The target is rRNA biogenesis protein rrp5, from Bacillota.

Target sequence: MTPNKAQQIGNDLSCLAASIAEIAEEIKSLYDFDHDNDEASDEPESVKEEPTSEPTKPQTPTLEEVRGLLADKASSGFREAVQSLIKKHGANRLSDIDPAEYAVLITEVRALK

Starting binder sequence: NIIDYLKAPIADLEALINILKNPPPASARRLANKAAFIFEQDINGIESEINEYLAEEAKAGGSPDELKEIKRLLNELKAALAEFMKLV

Backbone model:
Amino acid sequence: MTPNKAQQIGNDLSCLAASIAEIAEEIKSLYDFDHDNDEASDEPESVKEEPTSEPTKPQTPTLEEVRGLLADKASSGFREAVQSLIKKHGANRLSDIDPAEYAVLITEVRALK
Amino acid sequence: NIIDYLKAPIADLEALINILKNPPPASARRLANKAAFIFEQDINGIESEINEYLAEEAKAGGSPDELKEIKRLLNELKAALAEFMKLV
């Protein structure tokens, strides 16, 4: 029996469960929000700026930004290519990629046809 | 225990699937599409970890019933993911 592996699996499953629950709550809230504002609401900024980056350093892409971009690209028919790029960066999943490589990864993903 | 840990994400995915049976608004659909990729990445990694764990435990004389249940729950998690991905 390998306690470190069992604990790692348990930690990963707990994080997965928390992520799914958080997404489920966000999705539920979007039903109510979009129901009230079905038309294009007048969003002052079309986006996003992370609410508050510490301004003392150049911003690097967050895991959430990279995940969103890669998920968009994978949904657009590039899932296999996106997965290959993740593996090229030495990981089986995006969260295992070194944050320092996110900017390069984004550039590579944007270059996919 | 891995068996107990596997039950939570299965239940969470099933709840999310039930939410999406009501047609989602555009913003919810976009979030669900992004989430599908993220959950798929996480589950692929967890499957790899579990398969390694199962192989090691089988060699070490681990309980066959326990290992079989872990595999069954992993397959159930993957089936829930597949159902979720059909909705997005």

The structures and outcomes below are computed predictions, plausible but untested by experiment.

## Mutant 1

What does Y5A/A8V/D12R/A60S do to the starting binder? Its Tyr5 rests on target Gly10 and Leu13, Ala8 grazes target Ala17, Asp12 meets target Ile20, and Ala60 has no steady partner.

Result: The mutant ranks about level, so the starting binder remains the parent sequence. Val8 and Arg12 pack against target Ala17, while Ala5 loses target Gly10. Gains and losses may cancel.

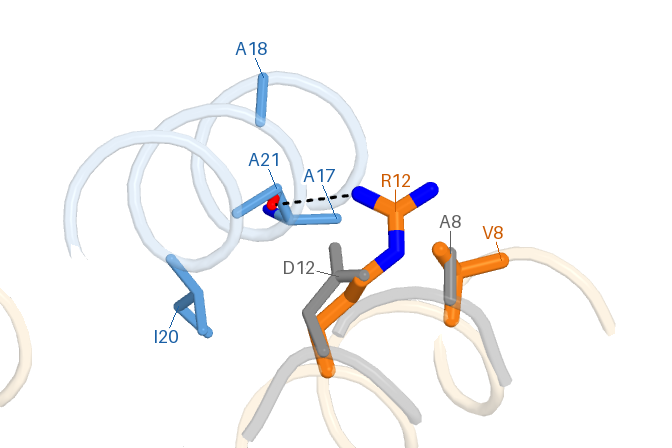
D12R and A8V by target Ala17, Ile20 and Ala21, with old side chains gray, new ones orange and target residues blue. In every panel, a dashed line is a polar contact in that particular model; the discussion ignores those that don't recur across predictions.

## Mutant 2

Binder Asp12 touches target Ile20 and Ile38 touches target Arg67, while Asn44 and Gly45 lack steady contacts. How does D12Q/I38M/N44A/G45D fare?

Result: It scores above the parent sequence and replaces it. Gln12 spreads over target Ala17, Ile20 and Ala21, and Met38 meets target Ala71. Ala44 packs on target Arg93, while Asp45 forms a salt bridge with that arginine and a hydrogen bond with target Ser95. This new polar anchor may help, though no mutation is tested alone.

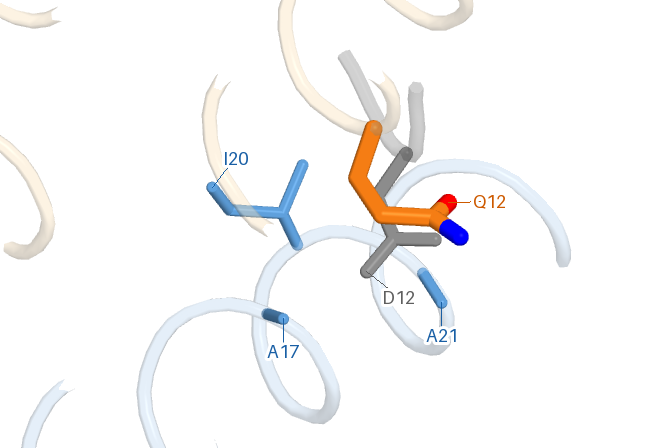
D12Q beside target Ala17, Ile20 and Ala21.

## Mutant 3

What follows from A36Y/E52Y, where binder Ala36 brushes target Arg79 and Glu52 forms a salt bridge with target Lys5?

Result: The modelled interface deteriorates, and the parent sequence stays. The tyrosines lie against target Arg79 and Lys5, but this packing probably fails to replace the lost charge pair.

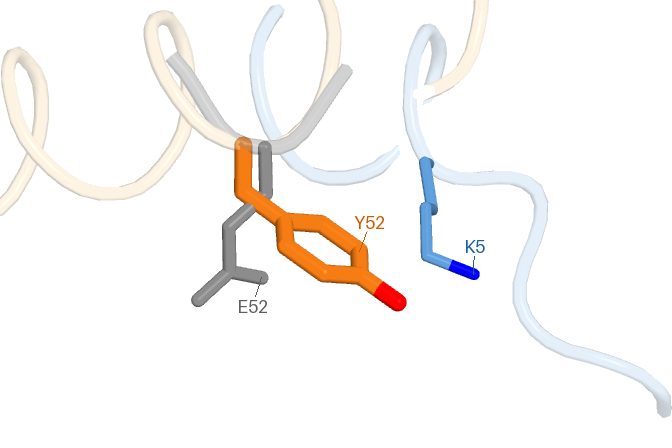
E52Y beside target Lys5.

## Mutant 4

Binder Asp42 pairs with target Arg67, Ala44 and Ser48 hydrogen-bond to target Arg93, and Met85 rests on target Arg79. What does D42S/A44N/S48D/M85E do?

Result: This mutant ranks lower and is dropped. Asp48 gains a salt bridge to target Arg93, but Ser42 loses the one to target Arg67, Asn44 keeps only a backbone hydrogen bond, and Glu85 hardly reaches target Arg79. The losses apparently outweigh the gain.

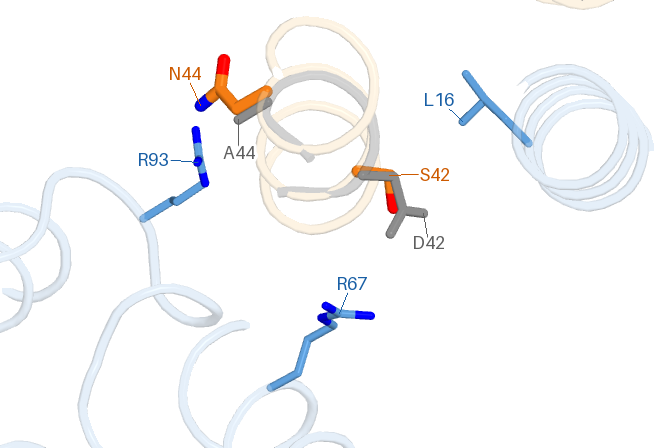
A44N and D42S with target Leu16, Arg67 and Arg93.

## Mutant 5

How does N22L/E49D compare? Binder Asn22 packs on target Tyr31 and makes a backbone hydrogen bond with it. Glu49 touches target Ile9, near the like charge of target Asp12.

Result: The ranking is essentially unchanged, and the parent sequence is kept. Leu22 preserves both contacts, consistent with a bond that needs only backbone. Asp49 adds a salt bridge to target Lys5 but still sits near target Asp12.

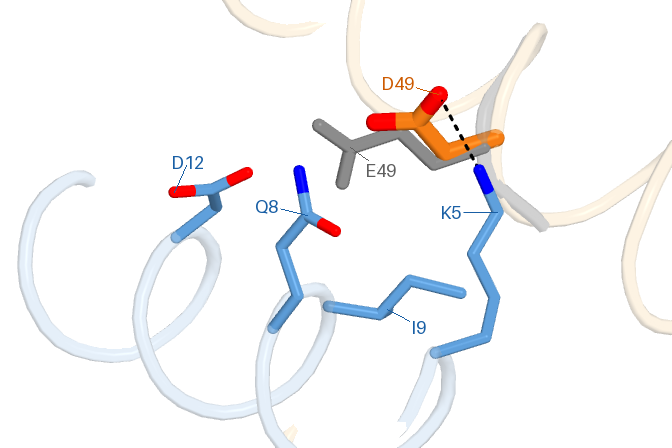
E49D among target Lys5, Gln8, Ile9 and Asp12.

## Mutant 6

Binder Ala26, at the start of helix 2, has no steady partner, and Met85 lies on target Arg79. What comes of A26P/M85E?

Result: The modelled interface improves, making this the parent sequence. Pro26 only skims target Asp34 and Glu85 only skims target Arg67, so contacts do not explain the gain. Proline often suits a helix's first turn and might steady this one.

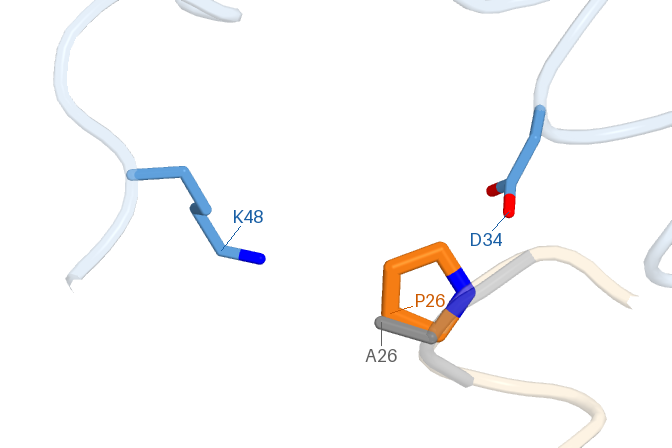
A26P with target Asp34 and Lys48, the old binder overlaid on the new pose.

## Mutant 7

What happens with F37I/D42E? Binder Phe37 nestles among target Arg67, Leu70, Ala71, Ile86 and Leu94, while Asp42 grazes target Leu16.

Result: The mutant scores far below the parent sequence and is discarded. Glu42 packs on target Leu16, but Ile37 holds no steady contact. The shorter, branched side chain probably cannot fill the largely hydrophobic pocket that held the ring.

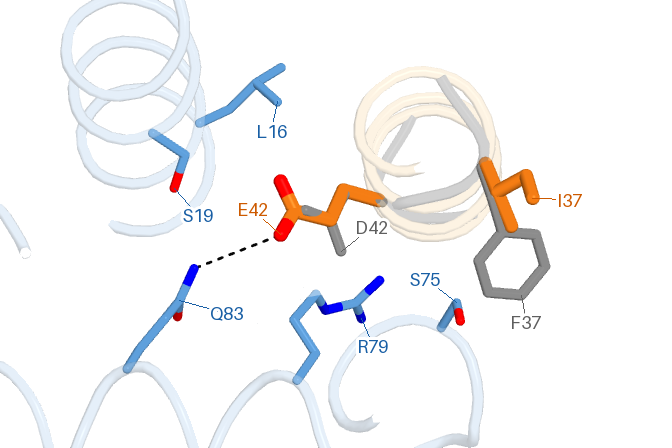
F37I and D42E with target Leu16, Ser19, Ser75, Arg79 and Gln83, the old binder overlaid on the new pose.

## Mutant 8

Binder Asn22 sits on target Tyr31, and Glu40 makes a salt bridge to target Arg93 and hydrogen bonds to target Leu94 and Ser95. Where does N22R/E40Y rank?

Result: It ranks higher and becomes the parent sequence. Arg22 keeps the hold on target Tyr31, while Tyr40 packs on target Gln83 and hydrogen-bonds to target Asn92. Binder Asn33 and Ala36 also engage target Arg79, suggesting that helix 2 seats better.

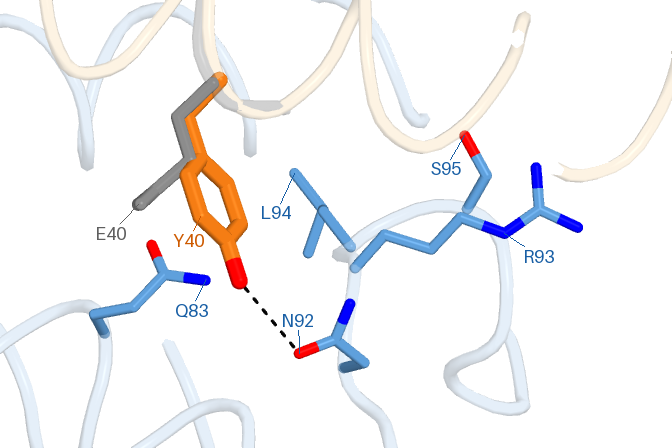
E40Y with target Gln83, Asn92, Arg93, Leu94 and Ser95.

## Mutant 9

What is the effect of P9D/Y53I? Binder Pro9, within helix 1, touches target Leu16 and Ala17, and Tyr53 covers target Lys5, Ala6 and Ile9.

Result: The mutant scores above the parent sequence and is carried forward. Asp9 adds target Leu13 and a hydrogen bond to the backbone of target Ala17. Ile53 trades target Ala6 for Met1, which binder Glu57 now also engages. These contacts may contribute, as may removing a mid-helix proline.

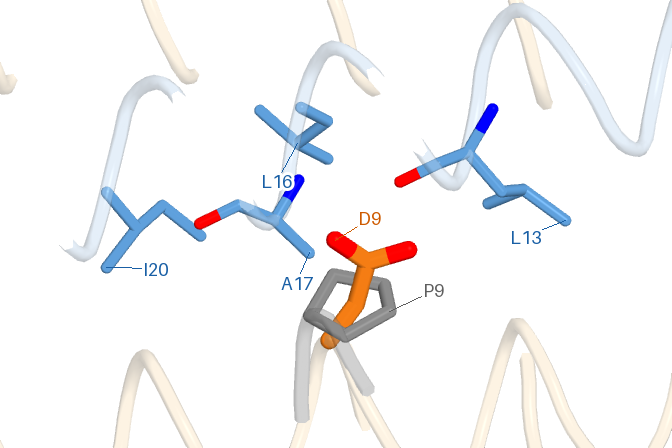
P9D beside target Leu13, Leu16, Ala17 and Ile20.

## Mutant 10

Binder Leu16 lies on target Ile20 and Ala24, and Glu57 hydrogen-bonds to the backbone of target Met1. How does L16H/E57Q turn out?

Result: The modelled interface deteriorates sharply, so neither mutation is kept. His16 additionally reaches target Ile23 and Ile27, but a polar ring probably suits this greasy surface poorly. Gln57 also lets go of target Met1.

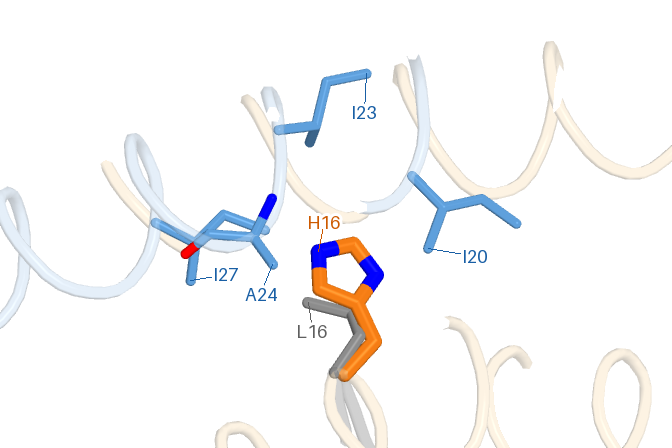
L16H against target Ile20, Ile23, Ala24 and Ile27.

## Mutant 11

What does A44F/E85M change? Binder Ala44 packs on target Arg93, and in the current parent sequence Glu85 has a salt bridge and a backbone hydrogen bond with target Arg79.

Result: It ranks far lower and is set aside. Neither new residue has a steady contact, and binder Asn33 and Ala36 also lose target Arg79. The bulky ring, the lost charge or both may unseat helix 2.

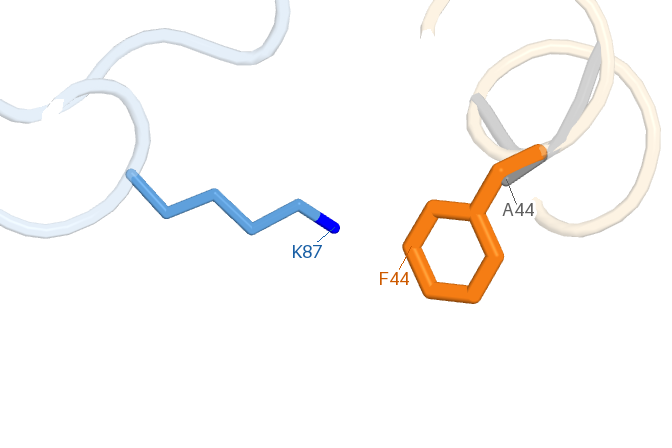
A44F with target Lys87, the old binder overlaid on the new pose.

## Mutant 12

Binder Gln12 packs on target Ile20, which binder Leu13 only brushes. What does Q12L/L13I do here?

Result: The two designs score about alike, and the parent sequence stands. Leu12 covers target Ala17, Ile20 and Ala21, and Ile13 meets target Ile20. Extra hydrophobic contact here seems to add little.

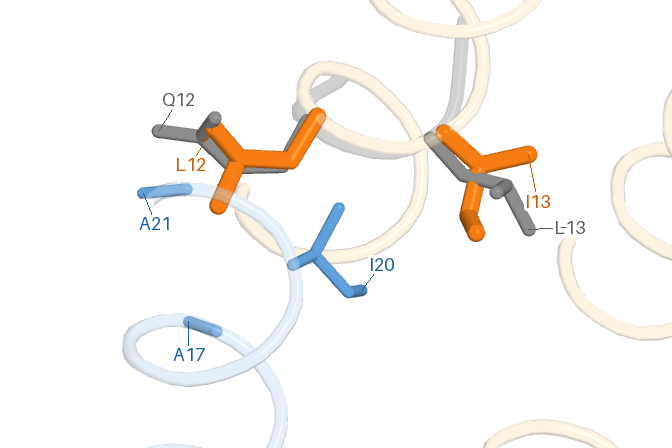
Q12L and L13I beside target Ala17, Ile20 and Ala21.

## Mutant 13

How does R22W/P23M/P25H/A36E fare? In the binder's loop, Arg22 and Pro25 rest on target Tyr31 and Pro23 grazes it, with Pro25 also touching target Asp34. Ala36 meets target Arg79.

Result: The mutant falls far below the parent sequence and is dropped. Met23 reaches target Ile27 and Tyr31, and Glu36 pairs with target Arg79. However, Trp22 has no steady contact, His25 shifts to target Leu30, and binder Asp9 loses target Ala17. Removing two prolines may reshape the loop and displace helix 1.

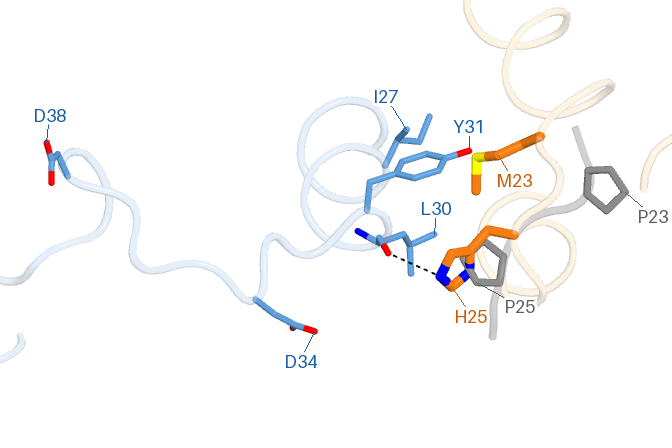
P25H and P23M with target Ile27, Leu30, Tyr31, Asp34 and Asp38.

## Mutant 14

Binder Pro25 sits against target Tyr31 and Asp34, and Asn33 hydrogen-bonds to target Arg79. What follows from P25I/N33S?

Result: It ranks lower, leaving the parent sequence in place. Ile25 packs on target Leu30 and Tyr31, and Ser33 bonds to the backbone of target Ala74. Binder Ile19 and Arg22 lose their backbone bonds to target Tyr31, though Pro23 gains one. Again, Pro25 may be shaping the loop.

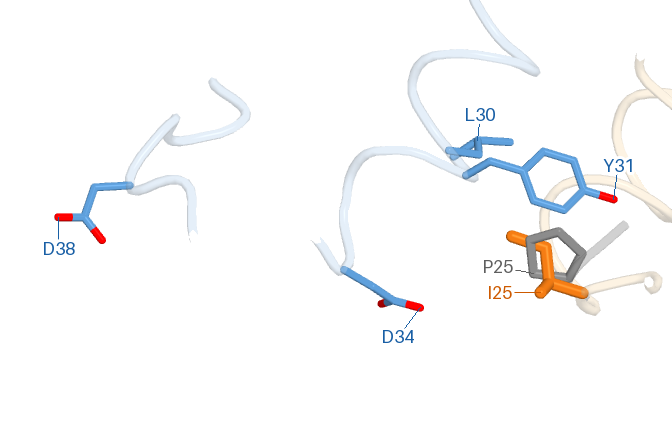
P25I with target Leu30, Tyr31, Asp34 and Asp38.

## Mutant 15

What about Y5A/Y40E? Binder Tyr5 covers target Gly10 and Leu13, while Tyr40 engages target Gln83 and Asn92.

Result: The modelled interface deteriorates greatly, and the mutant is discarded. Ala5 keeps only target Leu13, and Glu40 scarcely touches target Ala71, without regaining its earlier salt bridge. Since Y5A was tolerated in mutant 1, losing Tyr40 is the likelier cause, though the backgrounds differ.

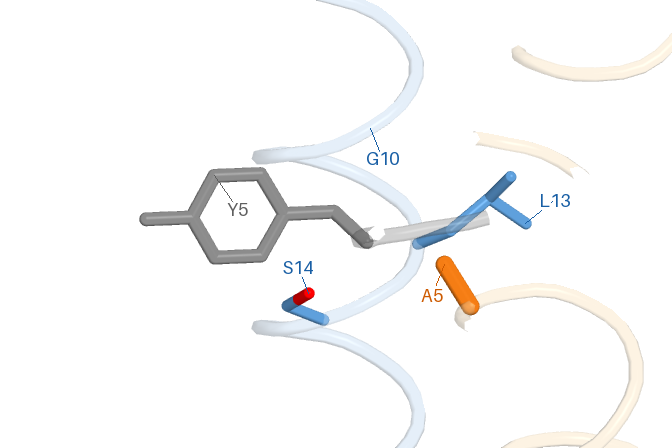
Y5A beside target Gly10, Leu13 and Ser14.

## Mutant 16

Binder Ile43 packs on target Leu16, and Glu49 touches target Ile9 near the like-charged target Asp12. Where does I43W/E49I rank?

Result: It ranks far below the parent sequence, which is retained. Ile49 keeps target Ile9 and removes the repulsion, but Trp43 finds no steady contact. Tryptophan may be too large here, although neither mutation is isolated.

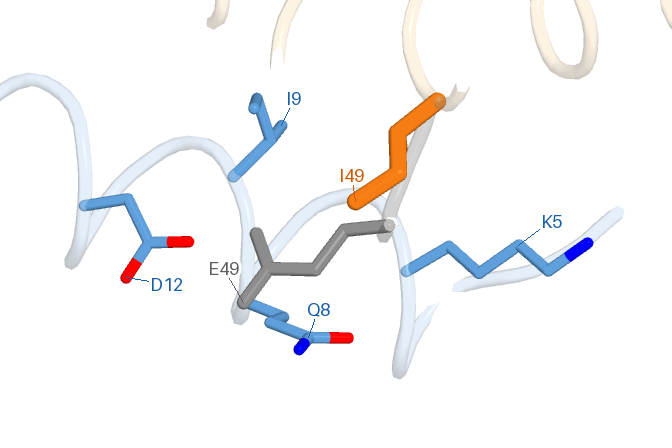
E49I among target Lys5, Gln8, Ile9 and Asp12.

## What does this target want from a binder?

The best design is mutant 9, which combines P9D/D12Q/N22R/A26P/I38M/E40Y/N44A/G45D/Y53I/M85E. It ranks far above the start, with a confidently predicted interface.

Final binder sequence: NIIDYLKADIAQLEALINILKRPPPPSARRLANKAAFMFYQDIADIESEINEILAEEAKAGGSPDELKEIKRLLNELKAALAEFEKLV

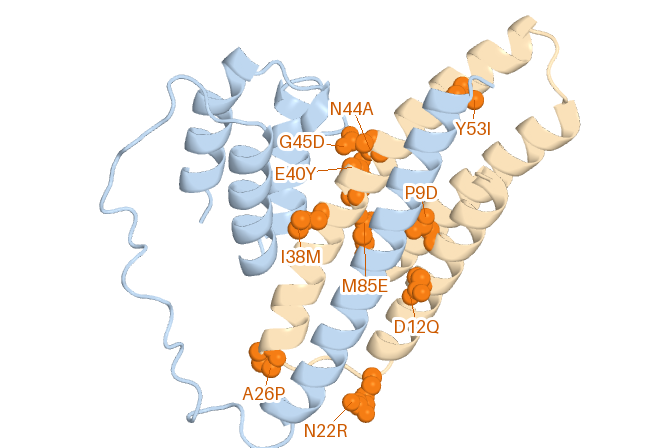
The final complex, with the target pale blue, the binder pale orange and side chains that differ from the start as orange spheres.

The predictions favor hydrophobic side chains along the target's helical face from Ile9 to Tyr31, supplied by binder Leu16, Ile19, Leu31, Phe39, Ile43, Ile46 and Ile53. They also favor aromatic rings on helix 2: binder Phe37 in the pocket around target Leu70 and Ile86, and Tyr40 by target Gln83 and Asn92.

Around this core, the preferred designs place acidic binder residues against basic target ones: Asp45 with Arg93, Glu52 with Lys5, and Glu85 with Arg79. They keep binder Pro25 in the loop against target Tyr31, while binder position 12 accepts varied side chains.

Since mutations came in groups, individual blame is uncertain, but the predictions argue against a polar ring at binder position 16, losing the rings at 37 or 40, bulky aromatics at 43 or 44, and replacing the loop's prolines.